The target is a cupin type-2 domain-containing protein.

Target sequence: MSKISLQAVKEFQTERFTKRILFQQNGGVTFALHFLPGQQLPVHKHPGSDVLVLIIDGEGTIILDGVEQKVQQEDVICCSGEDTFAFHNTGNREARLFVVLNKVPDESYARDI

Starting minibinder sequence: GMTVEEFLEESKEKFYDYIDKNYEKPSKLTINEVENLFFTFLSKEGEKRGKPDIGFWIMLLFPELFDKVVKEIYEELKKRR

A model of the two together, with the target as the first chain:
């Protein structure tokens, strides 16, 4: 049993967004993402997983299967990992996202490509 | 298959060709733009091997290696005209 404070892992960098793994167990991963204005997470998929995103604070734009939607603090997004997903901090303040992927490949997935 | 290091090195070399064909001023790309373009490129390369999400997993599981390769690409592209 463990606890991690989202404030304790909060970190922004001018060069690029940051990512911090919170929990990795039972086939899933939970992580936090931190974006300064203008930073983005490029389009990608997570085949085989569900994707849950909470906007911790800030705002921005998600692109879900090519469709743009504005999002703001306390919005929750749930989608299939078969859909493409991207996020842009299109606002003028820091944005933080909390993400759960409930079914991820194990560590060996990236060891034999 | 390939190790992550081999995959990144091969992908980096192909990425230079892609950038040179599609961008007039590669030296003007910021490191953030390079990272985003390379991340997307890795997804396409991974798709050929049945792993379309491999770029994300490399970034998450091997962040220091990913960052090193992105920086190498950025510095190399700055030598372009």
């Amino acid at each position: 049993m463990s606890k991690i404070s989202l404030q304790a892992v909060k970190e922004f960098q001018t060069e690029r967004f940051t990512k911090r793994i919170l929990f990795q167990q039972n086939g899933g991963v939970t992580f936090a993402l931190h974006f300064l204005p203008g930073q983005q997470l490029p389009v990608h998929k997570h085949p085989g997983s569900d994707v849950l995103v909470l906007i911790i604070d800030g705002e921005g734009t998600i692109i879900l299967d090519g469709v743009e939607q504005k999002v703001q603090q306390e919005d929750v997004i749930c989608c299939s990992g078969e859909d493409t997903f991207a996020f842009h901090n299109t606002g003028n303040r820091e944005a933080r996202l909390f993400v759960v992927l409930n079914k991820v490949p194990d560590e060996s997935y990236a060891r034999d490509i | 298959g390939m190790t992550v290091e081999e995959f990144l090195e091969e992908s980096k070399e192909k990425f230079y060709d892609y950038i040179d064909k599609n961008y007039e001023k590669p030296s003007k790309l910021t490191i953030n733009e390079v990272e985003n373009l390379f991340f997307t490129f890795l997804s396409k390369e991974g798709e050929k091997r049945g792993k379309p999400d491999i770029g994300f997993w490399i970034m998450l599981l091997f962040p220091e290696l990913f960052d090193k390769v992105v920086k190498e690409i950025y510095e190399e592209l700055k030598k372009r005209r």

All structures and binding effects here are model predictions, so experiments might show something different.

The first step makes F39L, F56I and F62H in the starting binder, our initial reference, which has no reliable pose from which to read contacts. Predicted binding drops. The variant cannot be placed reliably either, so contacts do not explain the loss.

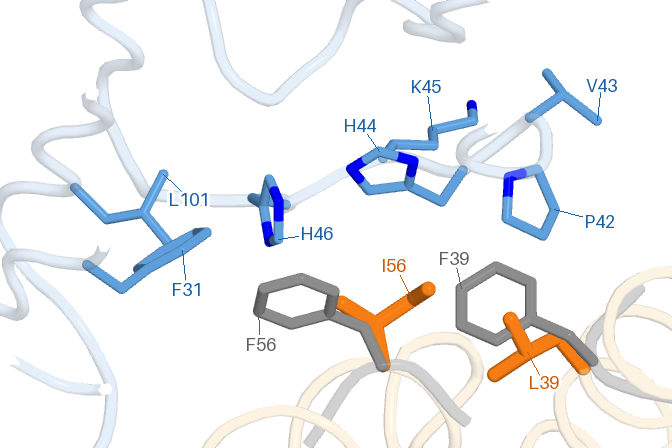
F56I and F39L near target Phe31, Pro42 and His44, with old side chains gray, new ones orange and target residues blue. Throughout, dashed lines are the polar contacts of just the one model drawn; the text counts only contacts that most of the models share.

Next, M2A and K51L change two loop residues whose contacts are likewise unknown. Against the reference, the pair likely ties on predicted binding. The pose stays uncertain, and neither mutation is kept.

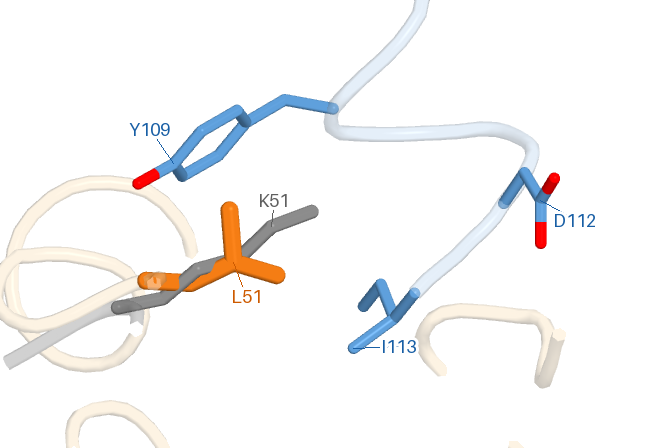
K51L beside target Tyr109, Asp112 and Ile113.

L61Y replaces a leucine in helix 3 of the still unplaced binder. Bearing this mutation, the binder is predicted to bind far more strongly, and it becomes the reference. A defined pose emerges, with Tyr61 against target Gln24, Asp106 and Glu107 and hydrogen bonded to the backbone of Pro105. A ring with a polar tip probably suits this polar patch, where leucine's side chain cannot hydrogen bond.

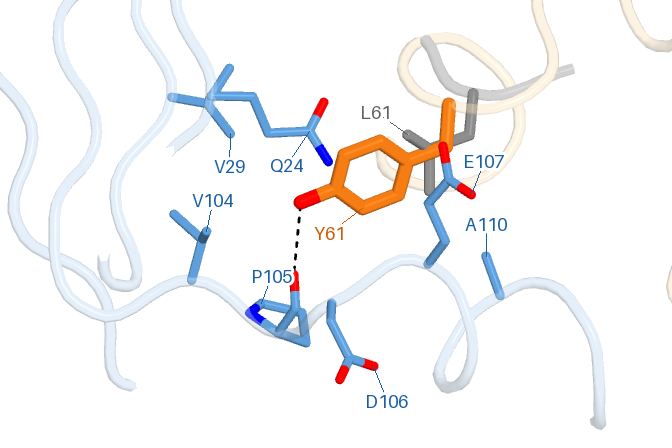
L61Y among target Gln24, Pro105, Asp106 and Glu107.

The next step combines I31V, W57M and I58L. Ile31 in helix 2 rests on target Glu15 and Arg16; in helix 3, Trp57 meets target Leu101, Val104, Pro105 and Tyr109, and Ile58 meets target Ile113. The prediction is much weaker binding, so the reference stays. Val31 and Leu58 only graze the target, and Met57 misses target Leu101, but this step cannot apportion the loss.

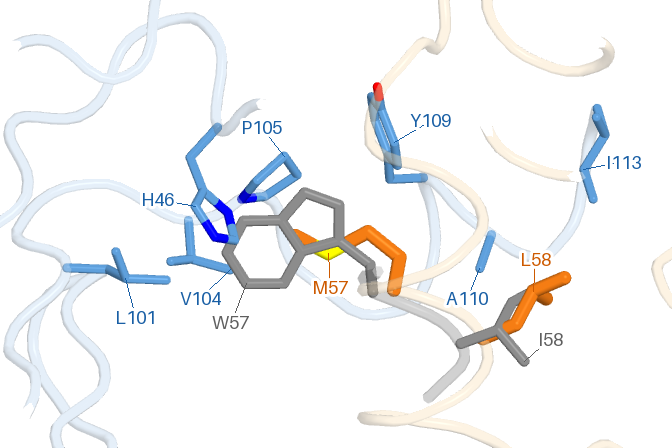
W57M and I58L near target Leu101, Tyr109 and Ile113.

W57M alone now replaces the tryptophan lying on that Leu101 to Tyr109 patch of the target. Modelled binding drops sharply. Met57 again misses target Leu101, while binder Val4 and Phe56 lose target Arg111 and His44, respectively. This mutation suffices for a large loss, probably because a slender chain cannot fill the space of a broad indole.

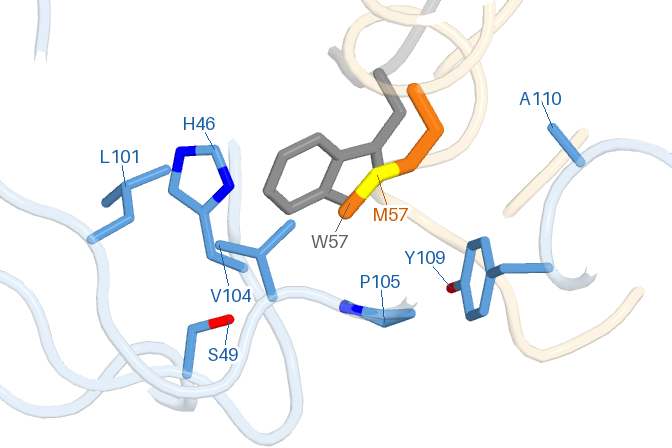
W57M facing target Leu101, Val104, Pro105 and Tyr109.

T3I, E35P and F56D come together. Thr3 brushes target Arg111, Glu35 forms salt bridges with target Arg16 and Lys19, and Phe56 nestles among target Phe31, His44, His46 and Leu101. Against the reference, the trio likely loses on computed binding. Pro35 has no lasting contact, and Ile3 and Asp56 make only faint ones. Lost charge pairing, proline in a helix and a carboxylate in an aromatic pocket could each contribute.

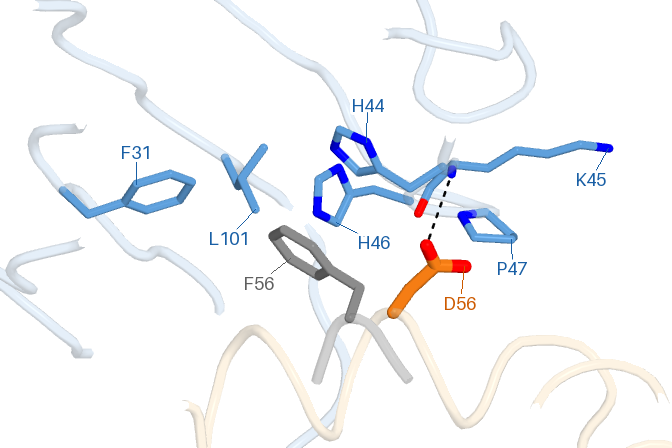
F56D among target Phe31, His44, His46 and Leu101.

F56N and Y61R replace the ring in that pocket and the ring beside target Gln24. With these mutations, the binder is expected to bind far more weakly. No reliable pose remains, which suggests that one or both rings help seat helix 3.

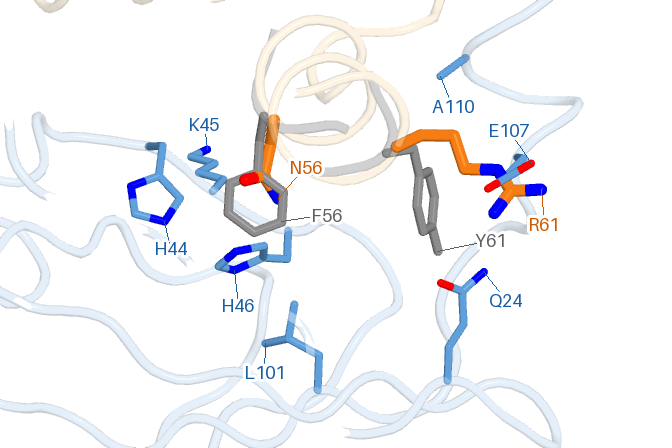
Y61R and F56N, laid onto the earlier design's pose, near target Gln24, His44, His46 and Glu107.

Next come N32D, W57G and K71E. Asn32 skims target Glu15, Arg16 and Gly38, Trp57 covers its hydrophobic patch, and Lys71 in helix 4 has no stable partner. The predicted result is greatly weakened binding. Asp32 remains peripheral and Glu71 gains a salt bridge to target Arg16, but Gly57 merely brushes target Ala110. Losing the indole plausibly outweighs the new bridge.

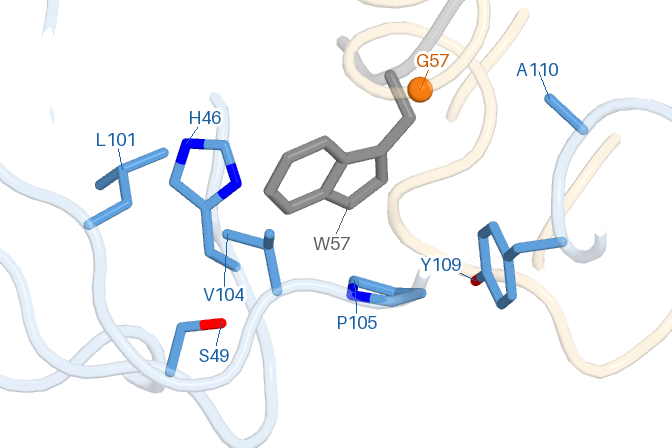
W57G near target Leu101, Val104, Tyr109 and Ala110.

F7L, N32D and F62K alter Phe7, which leans on target Ile113 from helix 1, the lightly engaged Asn32, and loop residue Phe62, which lies on target Ala110 and Arg111. Binding falls steeply in the model. The variant has no dependable pose, so lost aromatic packing is only a possible cause.

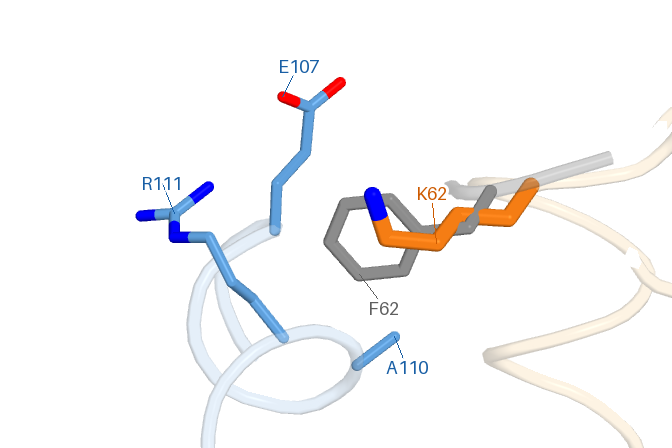
F62K beside target Glu107, Ala110 and Arg111.

The following step makes V4K, D53P and K71D. Val4 contacts target Arg111 and Ile113, Asp53 touches target Pro47 and hydrogen bonds to Tyr109, and binder Lys71 is unpaired. Against the reference, this set likely wins on predicted binding, and all three are carried forward. Lys4 keeps a backbone hydrogen bond to target Arg111 and meets Ala110, Pro53 rests on target His46, and Asp71 forms a salt bridge with target Arg16. Binder Asn32 and Asn36 also gain hydrogen bonds to target Thr14 and Gln40. Facing arginine with an acid may help, though no mutation is isolated.

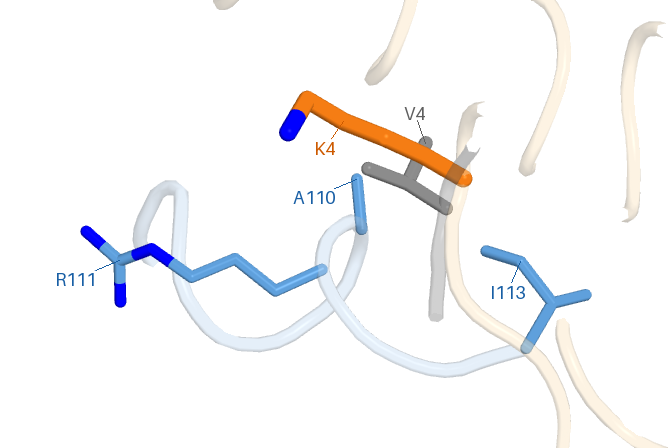
V4K next to target Ala110, Arg111 and Ile113.

F62N replaces a ring now lying across target Glu107, Ala110 and Arg111. Carrying it, the binder is predicted to bind much less strongly. Asn62 finds no lasting partner, and hydrogen bonds from binder Lys4 and Asn36 disappear. The large nonpolar ring probably steadies the binder against the target's C-terminal stretch.

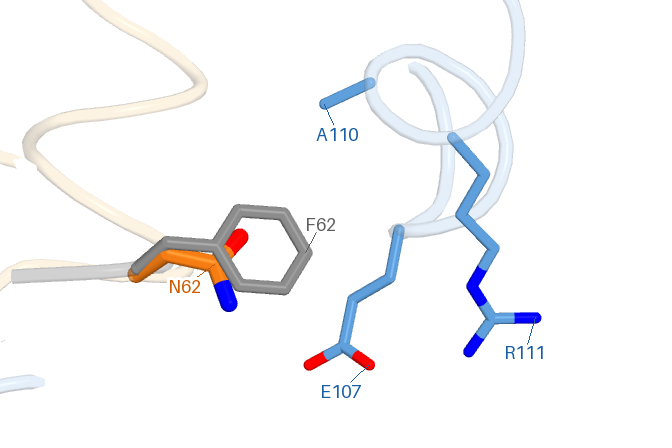
F62N facing target Glu107, Ala110 and Arg111.

I31V and E35N change helix 2, where Ile31 touches target Glu15 and Glu35 pairs with target Lys19. The computed verdict is weaker binding than the reference. Val31 keeps its contact, but Asn35 only skims target Arg16 and Phe17. The missing salt bridge is a plausible cause, although valine may contribute.

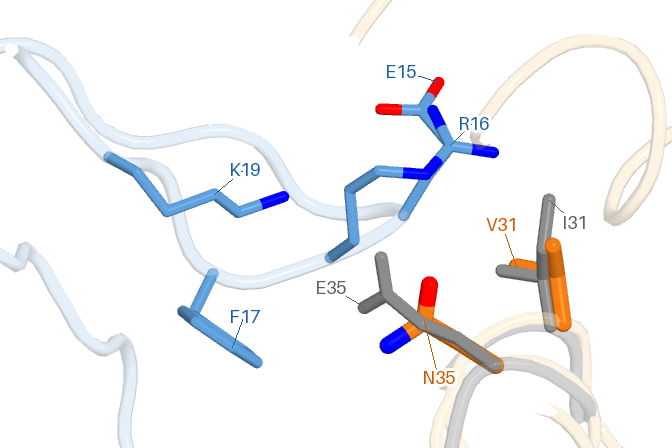
I31V and E35N near target Glu15, Arg16, Phe17 and Lys19.

F7Y and I54L alter Phe7, on target Ile113, and helix 3 residue Ile54, on target Tyr109, Ala110 and Ile113. Predicted binding holds about steady, and the reference stays. Both new residues keep those partners, presumably because their size and character change little.

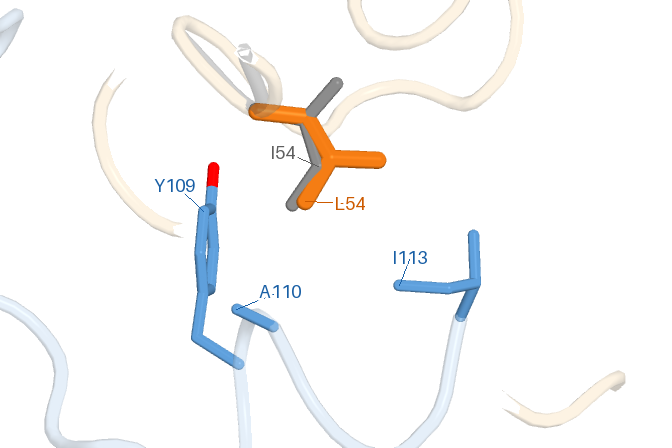
I54L against target Tyr109, Ala110 and Ile113.

E24K reverses the charge of a loop residue with no persistent target contact. It likely ties with the reference on modelled binding and is not kept. Lys24 also stays clear of the target, which probably explains the tie.

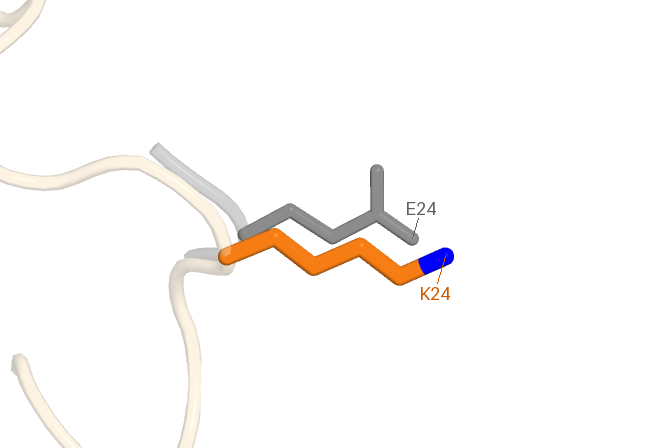
E24K, with no target residue close enough to draw.

S43N and I58L change Ser43 in helix 2, which has no regular partner, and Ile58, which now only grazes target Ala110. Bearing both, the binder is predicted to bind far more strongly and becomes the reference. Leu58 settles against target Ala110 and Ile113, Asn43 brushes target His44, and binder Arg49 gains a hydrogen bond to the target's Ile113 backbone. Leucine's shape may fit better here, though the mutations are not separated. Its earlier appearance was alongside W57M, which is damaging by itself.

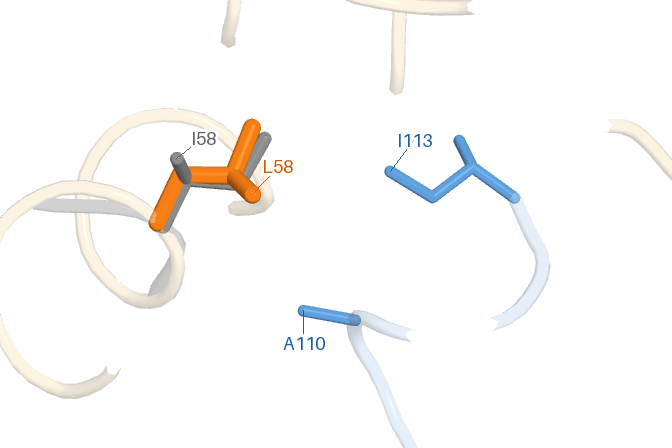
I58L beside target Ala110 and Ile113.

L60M replaces a helix 3 leucine touching target Ile21, Val29 and Phe31. The prediction is essentially unchanged binding, so Leu60 stays. Met60 keeps target Phe31 and trades the others for Lys19, apparently an even exchange.

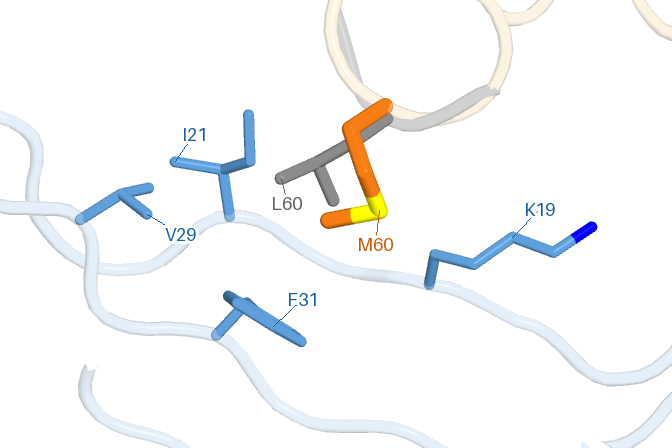
L60M among target Lys19, Ile21, Val29 and Phe31.

F7N, K51D and I54V all face the target's tail. Phe7 and Ile54 pack there as before, while loop residue Lys51 hydrogen bonds to the backbone of target Tyr109 and Asp112. Computed binding drops heavily. Asp51 loses those bonds, Asn7 scarcely reaches target Ile113, and Val54 loses target Ala110. Shorter side chains and an acid near target Asp112 may both loosen the grip.

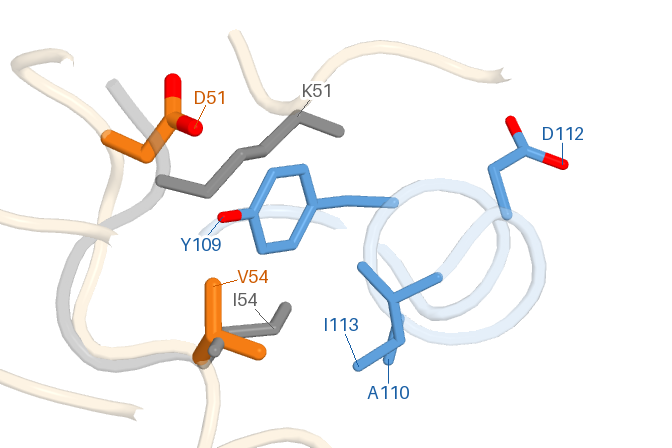
I54V and K51D near target Tyr109, Ala110, Asp112 and Ile113.

D67W replaces a helix 4 aspartate that forms a salt bridge with target Arg16. Against the reference, it likely loses by a wide margin on predicted binding. Trp67 still touches that arginine but cannot pair with its charge, and binder Ile31 and Asn32 lose contacts. Charge seems to matter more than bulk here.

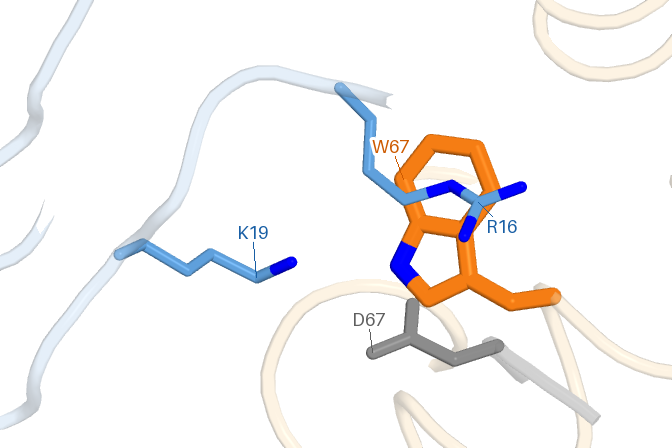
D67W beside target Arg16 and Lys19.

The best design carries V4K, S43N, D53P, I58L, L61Y and K71D, and is predicted to bind far better than the start: GMTKEEFLEESKEKFYDYIDKNYEKPSKLTINEVENLFFTFLNKEGEKRGKPPIGFWLMLYFPELFDKVVDEIYEELKKRR

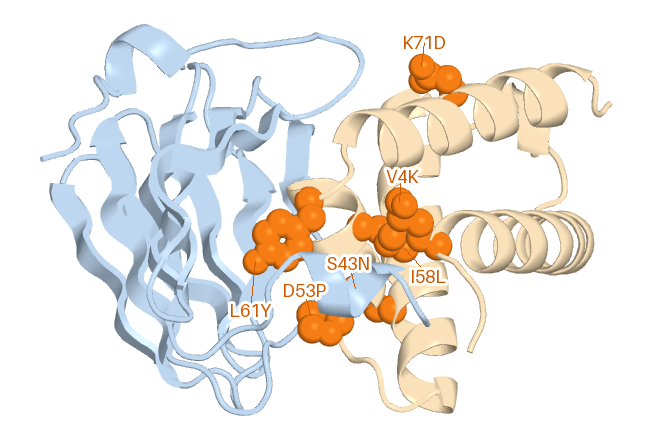
The whole final complex, with the target pale blue, the binder pale orange and side chains that differ from the start as orange spheres.

For this target, the predictions favor an aromatic core in and beside binder helix 3: Phe56 in the pocket around target Phe31 and His44, Trp57 reaching target Leu101, Tyr61 bonding to the target's Pro105 backbone, and Phe62 over target Ala110. Hydrophobic residues at binder positions 7, 54, 58 and 60 surround this core, with conservative swaps tolerated at 7, 54 and 60.

Around the edge, they favor acids at binder position 35, facing target Lys19, and at 67 and 71, facing target Arg16. Binder Arg49 and Lys51 hydrogen bond to the target's tail, while Asn32 and Asn36 bond to target Thr14, Gln39 and Gln40. The predictions argue against replacing the core rings with small, flexible or charged side chains, shortening the residues that hold the tail, or giving up a salt bridge for bulk.